The target is a PD-(D/E)XK nuclease superfamily protein from Halanaerobium.

Target sequence: MTEAEMVKICYDKFKVNNNYKNIIREVPFLSRSIDMVLVTHKNEIVSIEFKLKNWKQAIKQALDHKNGADRAYICMPEPPTGFNKLFIEELKERGIGLIEFNPADDAINFIIEAEKNDNRWFPNINSLKDIVNRIANKKIFAI

Starting nanobody binder, numbered sequentially rather than by an antibody scheme: EVQLVESGGGLVQAGGSLRLSCVASGITHSLDFMAWYRQPPGNERDWVATIYGDSTIYADSVKGRFTVSRDNAKNTLYLQMNSLEPEDTATYYCWDLIESIWGQGTLVTVSS

In silico complex, binder last:
Amino acid sequence: MTEAEMVKICYDKFKVNNNYKNIIREVPFLSRSIDMVLVTHKNEIVSIEFKLKNWKQAIKQALDHKNGADRAYICMPEPPTGFNKLFIEELKERGIGLIEFNPADDAINFIIEAEKNDNRWFPNINSLKDIVNRIANKKIFAI
Amino acid sequence: EVQLVESGGGLVQAGGSLRLSCVASGITHSLDFMAWYRQPPGNERDWVATIYGDSTIYADSVKGRFTVSRDNAKNTLYLQMNSLEPEDTATYYCWDLIESIWGQGTLVTVSS
């Protein structure tokens, strides 16, 4: 299973789930792209970074997301030996959430709740919130 | 149904220029929410540039060298690549942010 396949499966599952106002993939932010952004019905911007194994890189990327997102998550399959203890400690210390992907049945489970980020840079034009809102509005008209 | 087809890739010497095209078919919206990505051999796909509405943003590694443009009459997105370097070698993909679809890619090889 590739990372791209996991992202597609999760996108499709989040899309049929009525818990989100919008779901947007590949959102540009801070000289990179965020794999997936969920917009909640309360207008919170939730980022998700997807990785198969490299949890250290995932944390680095999720920390970058926290400069614009209200909540940041990492989505990974659980290794046979369980999630690395240092990984779990870093997530909790930094307020980053964890979504477990199960490749056997494609189940997704939120196992660590992300903390709301109060330290993000408040937006002006080209902020993450501005970028997301412009894409979300265009998707409404594309139907 | 939307389909994206990239073209214009090839072999070019360092310092050279190349223009890539991405033709969209079946599109029901303008090309205001599109992106370019690249995948170097044996590496993950990297973001290159995005148009979103009236704004265009670029990765730091290509800023000042690459320019995105579009021709809505031809449903074509362009990537003008100047001052090419060997590290620009990759398969280049276009991405439709609205339809959430990838093109098939076009290979660019920059020789020293």

All structures and outcomes here are computed predictions, not experimental measurements.

## Round 1

The first replacements in the binder are methionine in place of Phe33, arginine in place of Tyr52 and tryptophan in place of Leu97: predicted binding worsens greatly. The original residues, in CDR1, CDR2 and CDR3 respectively, together cover Ile131, Arg134, Ile135 and Lys138 on a target helix. The variant has no reliable modelled position, though arginine might be repelled by Arg134. The starting design remains the reference for comparison.

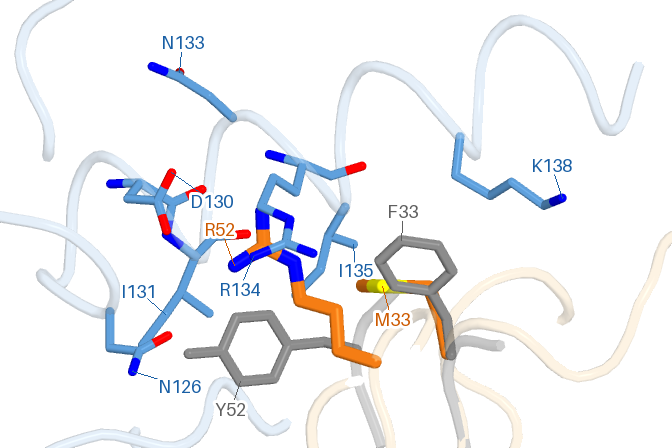
Arginine in place of Tyr52 and methionine in place of Phe33, overlaid on the reference pose near target Ile131, Arg134 and Lys138, with old side chains gray, new ones orange and target residues blue. Dashes in these pictures mark polar contacts in a single prediction; the text counts only contacts that most of the models share.

## Round 2

Relative to the reference, glutamine in place of Ser30 and glutamate in place of Phe33 make the predicted interaction weaker. Both original CDR1 residues meet target Lys138, serine through a hydrogen bond and phenylalanine through packing. The new contacts are uncertain, but a complementary charge may be poor compensation for losing an aromatic ring.

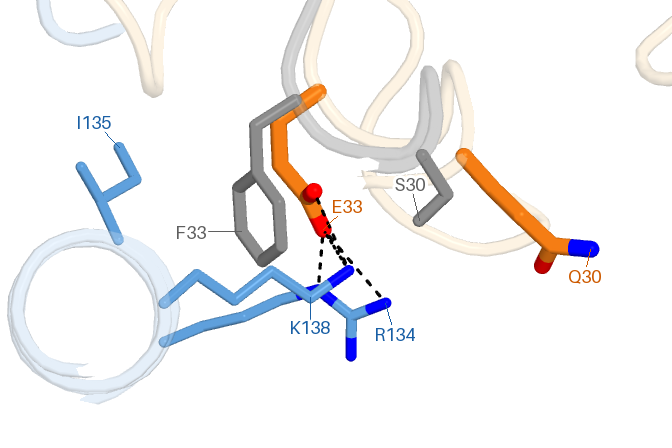
Glutamate in place of Phe33 and glutamine in place of Ser30, beside target Arg134, Ile135 and Lys138.

## Round 3

Carrying phenylalanine in place of Tyr52 and aspartate in place of Leu97, the binder is severely impaired in predicted binding. Tyr52 hydrogen-bonds to target Asn126, and Leu97 rests against target Ile135. No dependable pose emerges, but removing the hydroxyl and putting a charge beside isoleucine could both be costly.

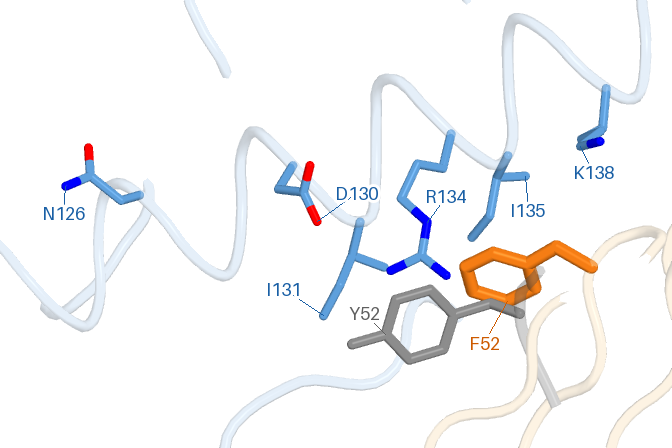
Phenylalanine in place of Tyr52, near target Asn126, Ile131 and Arg134.

## Round 4

The variant with aspartate in place of Ser55, leucine in place of Ile98 and glycine in place of Ser100 is predicted to bind worse. The serines only graze the target, whereas Ile98 in CDR3 lies against target Lys138 and Lys139, with a backbone hydrogen bond to the latter. A reshaped, more flexible CDR3 could be responsible, although the variant's placement is uncertain.

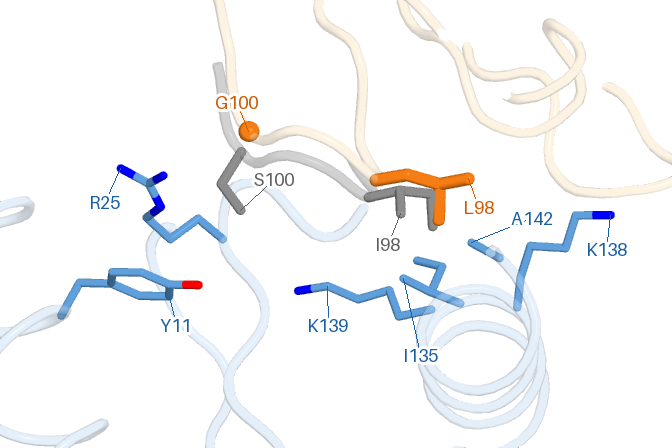
Leucine in place of Ile98 and glycine in place of Ser100, near target Tyr11, Lys138 and Lys139.

## Round 5

With valine in place of Leu97 and tyrosine in place of Ser100, the binder is expected to bind far less avidly. Valine may fall short of target Ile135, which leucine reaches, while tyrosine may crowd target Tyr11, Arg25 and Lys139. Without a trustworthy pose, both ideas remain conjecture.

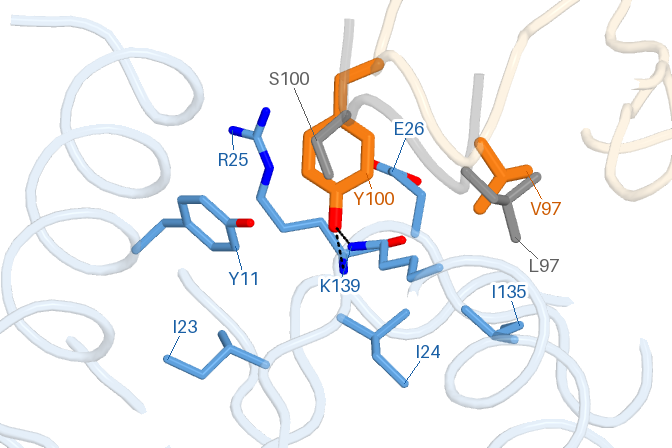
Tyrosine in place of Ser100 and valine in place of Leu97, near target Tyr11, Arg25 and Ile135.

## Round 6

Next come tyrosine in place of Phe33, asparagine in place of Tyr52 and valine in place of Leu97: predicted binding worsens sharply. The new contacts are unresolved, but two of these side chains shrink, plausibly reducing packing against target Ile131, Arg134 and Ile135. The starting design is still the reference.

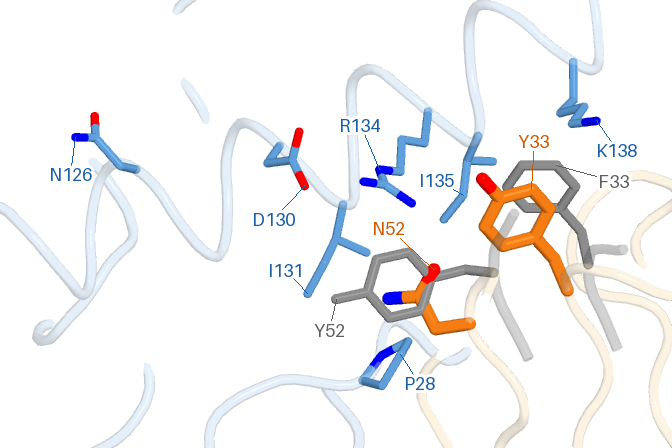
Asparagine in place of Tyr52 and tyrosine in place of Phe33, beside target Ile131, Arg134 and Ile135.

## Round 7

Relative to the reference, tryptophan in place of Phe33 and leucine in place of Ile57 make the predicted interaction stronger. Trp33 meets the same target residues as phenylalanine, Arg134, Ile135 and Lys138, and Leu57 in CDR2 keeps the contact with target Pro28. These unchanged partners do not explain the gain, though the larger ring may cover the helix more fully. Both replacements enter the reference.

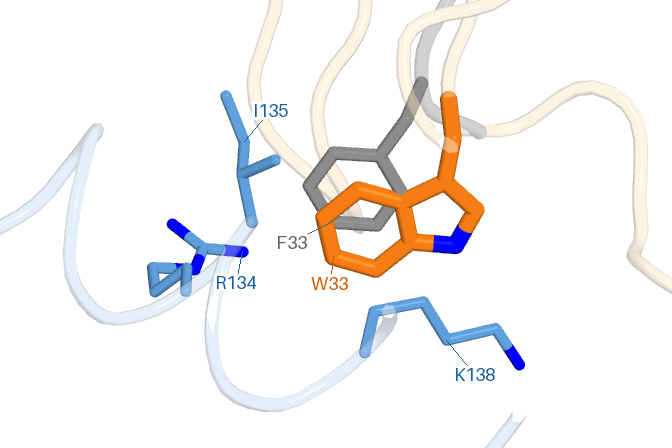
Tryptophan in place of Phe33, beside target Arg134, Ile135 and Lys138.

## Round 8

Carrying serine in place of Gly53, tryptophan in place of Asp54 and methionine in place of Ala59, the binder is greatly impaired in predicted binding. In the reference CDR2, Asp54 forms a salt bridge with target Arg134, while Gly53 and Ala59 only brush the target. Tryptophan cannot make that bridge, and added bulk may distort the loop, but the variant cannot be placed reliably.

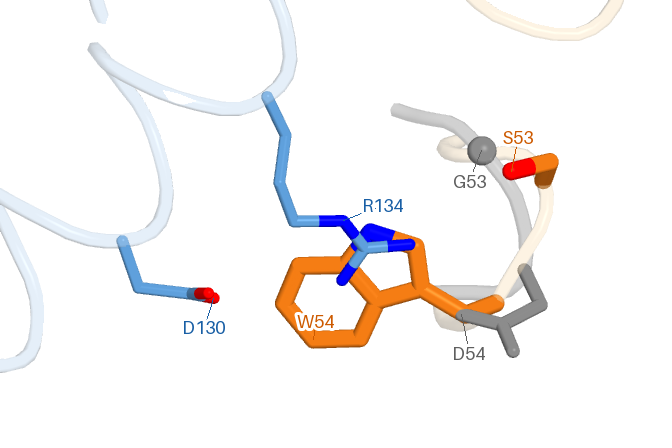
Tryptophan in place of Asp54 and serine in place of Gly53, overlaid on the reference pose near target Asp130 and Arg134.

## Round 9

The variant with arginine in place of Ser55, tyrosine in place of Leu97 and glutamate in place of Ser100 is predicted to bind better. Where Ser55 hydrogen-bonds to target Arg134, Arg55 packs against it despite their like charges and forms a salt bridge with target Asp130. Tyr97 keeps the contact with target Ile135 and also reaches target Glu26, hydrogen-bonding to its backbone. Glu100 turns a glancing contact into a hydrogen bond with target Tyr11 and a salt bridge with target Lys139.

These gains apparently outweigh the backbone hydrogen bonds lost by binder Tyr52 and Ile98. All three replacements are carried forward.

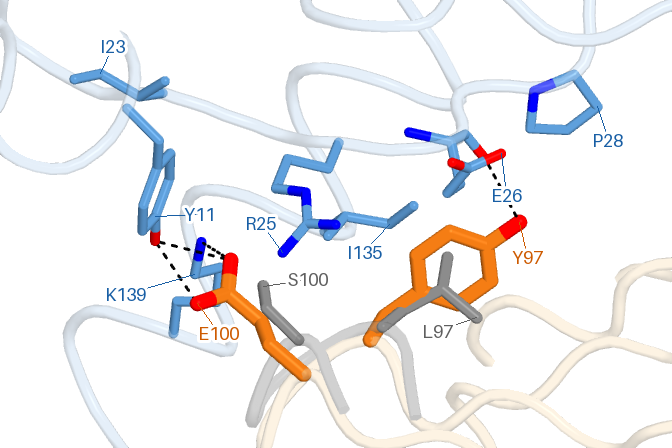
Tyrosine in place of Leu97 and glutamate in place of Ser100, near target Tyr11, Glu26, Ile135 and Lys139.

## Round 10

With valine in place of Tyr52, glycine in place of Asp54 and leucine in place of Thr56, the binder is expected to bind more avidly. Val52 gives up tyrosine's hydrogen bond, by now to target Asp130, but sits against target Ile131 and Ile135. Gly54 forfeits the salt bridge to target Arg134, while Val52 and Gly53 gain backbone hydrogen bonds to that residue. Position 56 makes no lasting contact before or after.

Elsewhere, binder Arg55 gains contact with target Ile131, while Trp33 loses target Ile135 and Ile98 loses target Lys139. Smaller side chains at 52 and 54 may let CDR2 settle closer to the helix. All three replacements join the reference.

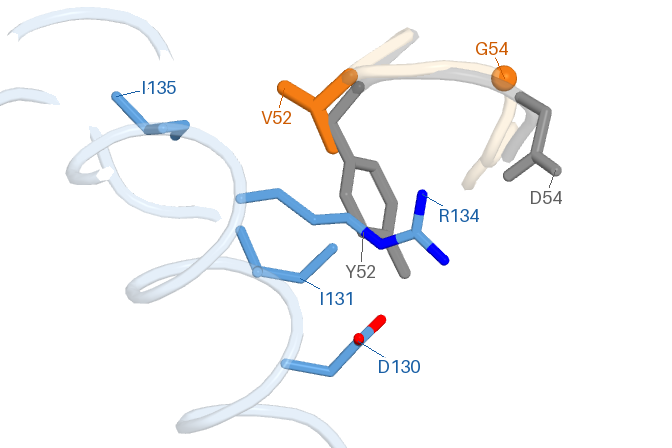
Valine in place of Tyr52 and glycine in place of Asp54, beside target Ile131, Arg134 and Ile135.

## Round 11

Here the replacements are leucine in place of Val52, serine in place of Gly54 and phenylalanine in place of Trp95: predicted binding worsens greatly. Larger CDR2 residues might disturb the backbone hydrogen bonds to target Arg134, and a smaller ring in CDR3 might cover target Arg25 and Glu26 less well than Trp95. No credible pose is available to distinguish these causes.

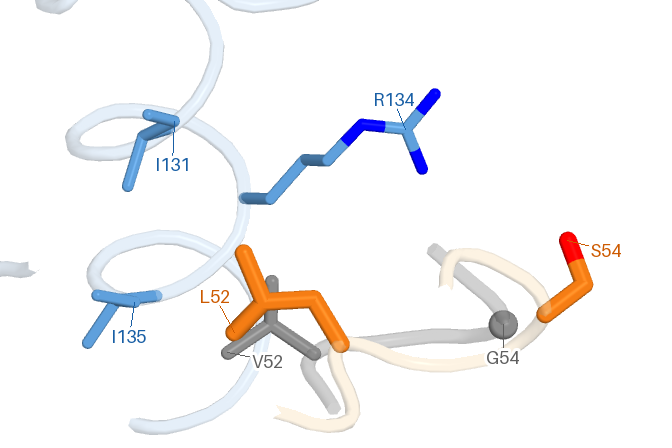
Leucine in place of Val52 and serine in place of Gly54, beside target Ile131, Arg134 and Ile135.

## Round 12

Relative to the reference, phenylalanine in place of Trp33, tyrosine in place of Val52 and leucine in place of Tyr97 make the predicted interaction far weaker. Restoring these starting residues recovers some contacts, including Phe33 with target Ile135 and Tyr52 with target Asp130. However, Leu97 misses target Glu26, positions 52 and 53 lose their backbone hydrogen bonds to target Arg134, and binder Asp60 loses a hydrogen bond to target Ser31. Together, the lost interactions seem to matter more.

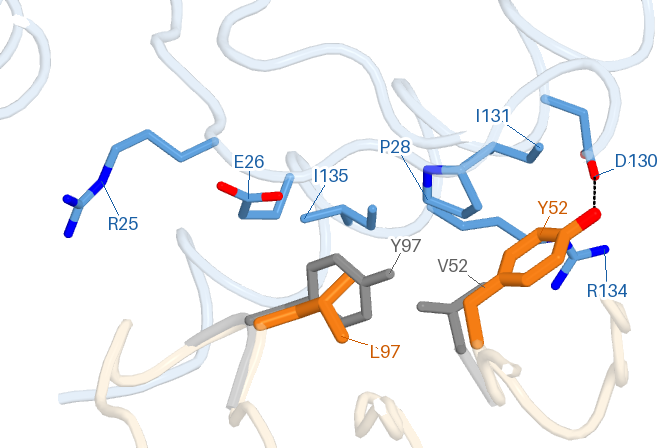
Tyrosine in place of Val52 and leucine in place of Tyr97, near target Glu26, Asp130, Arg134 and Ile135.

## Round 13

Carrying arginine in place of Thr50 and tyrosine in place of Ile98, the binder is severely impaired in predicted binding. Thr50 in CDR2 rests on target Pro28, and Ile98 on target Lys138. The new arrangement is uncertain, but either larger side chain could overfill its site.

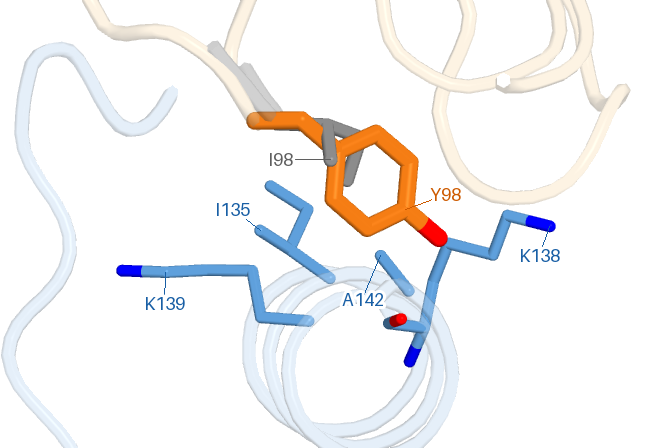
Tyrosine in place of Ile98, overlaid on the reference pose near target Lys138, Lys139 and Ala142.

## Round 14

The variant with serine in place of Gly54 and histidine in place of Tyr97 is predicted to bind far worse. Its contacts cannot be assigned, but histidine is probably too short to span target Ile135 and Glu26 as tyrosine does, and serine may restrict CDR2 beside target Arg134.

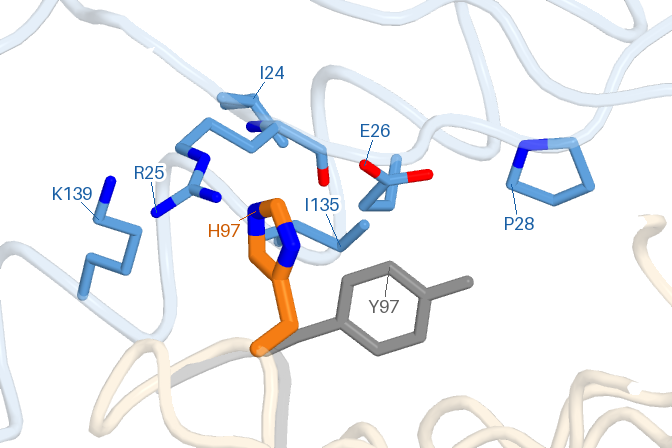
Histidine in place of Tyr97, overlaid on the reference pose near target Glu26 and Ile135.

## Round 15

With tyrosine in place of Trp33, glutamate in place of Val52 and phenylalanine in place of Tyr97, the binder is expected to bind far less avidly. Tyrosine offers target Arg134 and Lys138 a smaller ring, glutamate brings charge toward target Ile131 and Ile135, and phenylalanine has no hydroxyl for the backbone of target Glu26. With the pose undetermined, any of these could contribute.

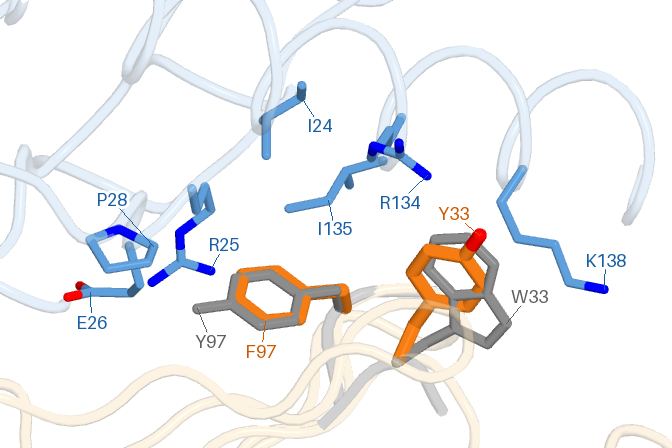
Phenylalanine in place of Tyr97 and tyrosine in place of Trp33, near target Glu26, Arg134 and Lys138.

## What the target favors

The best design is that of round 10, predicted to bind far better than the start, with moderate confidence in its modelled interface. It combines Trp33, Val52, Gly54, Arg55, Leu56, Leu57, Tyr97 and Glu100.

Final sequence: EVQLVESGGGLVQAGGSLRLSCVASGITHSLDWMAWYRQPPGNERDWVATIVGGRLLYADSVKGRFTVSRDNAKNTLYLQMNSLEPEDTATYYCWDYIEEIWGQGTLVTVSS

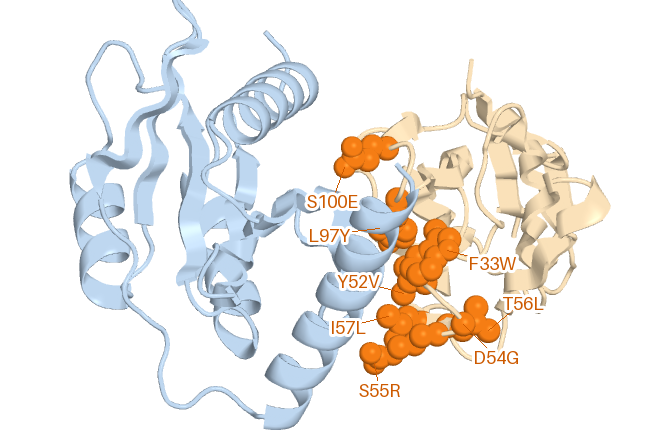
The whole final complex, with the target pale blue, the binder pale orange and side chains that differ from the start as orange spheres.

Along the target helix, the predictions favor a large aromatic at binder position 33, a compact hydrophobic residue at 52, and glycines at 53 and 54, in a loop whose backbone engages target Arg134. They also favor tyrosine at 97 to span target Ile135 and Glu26, arginine at 55 opposite target Asp130, and glutamate at 100 opposite target Lys139.

The retained binder residues Tyr37, Trp47, Thr50, Asp60, Trp95 and Trp102, along with Leu57, cover the target from Arg25 to Ser33, while binder Ile98 rests on target Lys138.

The predictions disfavor variants with charge at 52 or 97 near the target's isoleucines, added bulk at 50, 53, 54 or 98, or loss of the Tyr97 hydroxyl. Because every round changes several residues, these preferences are inferred from combinations, and no replacement earns the credit or blame alone.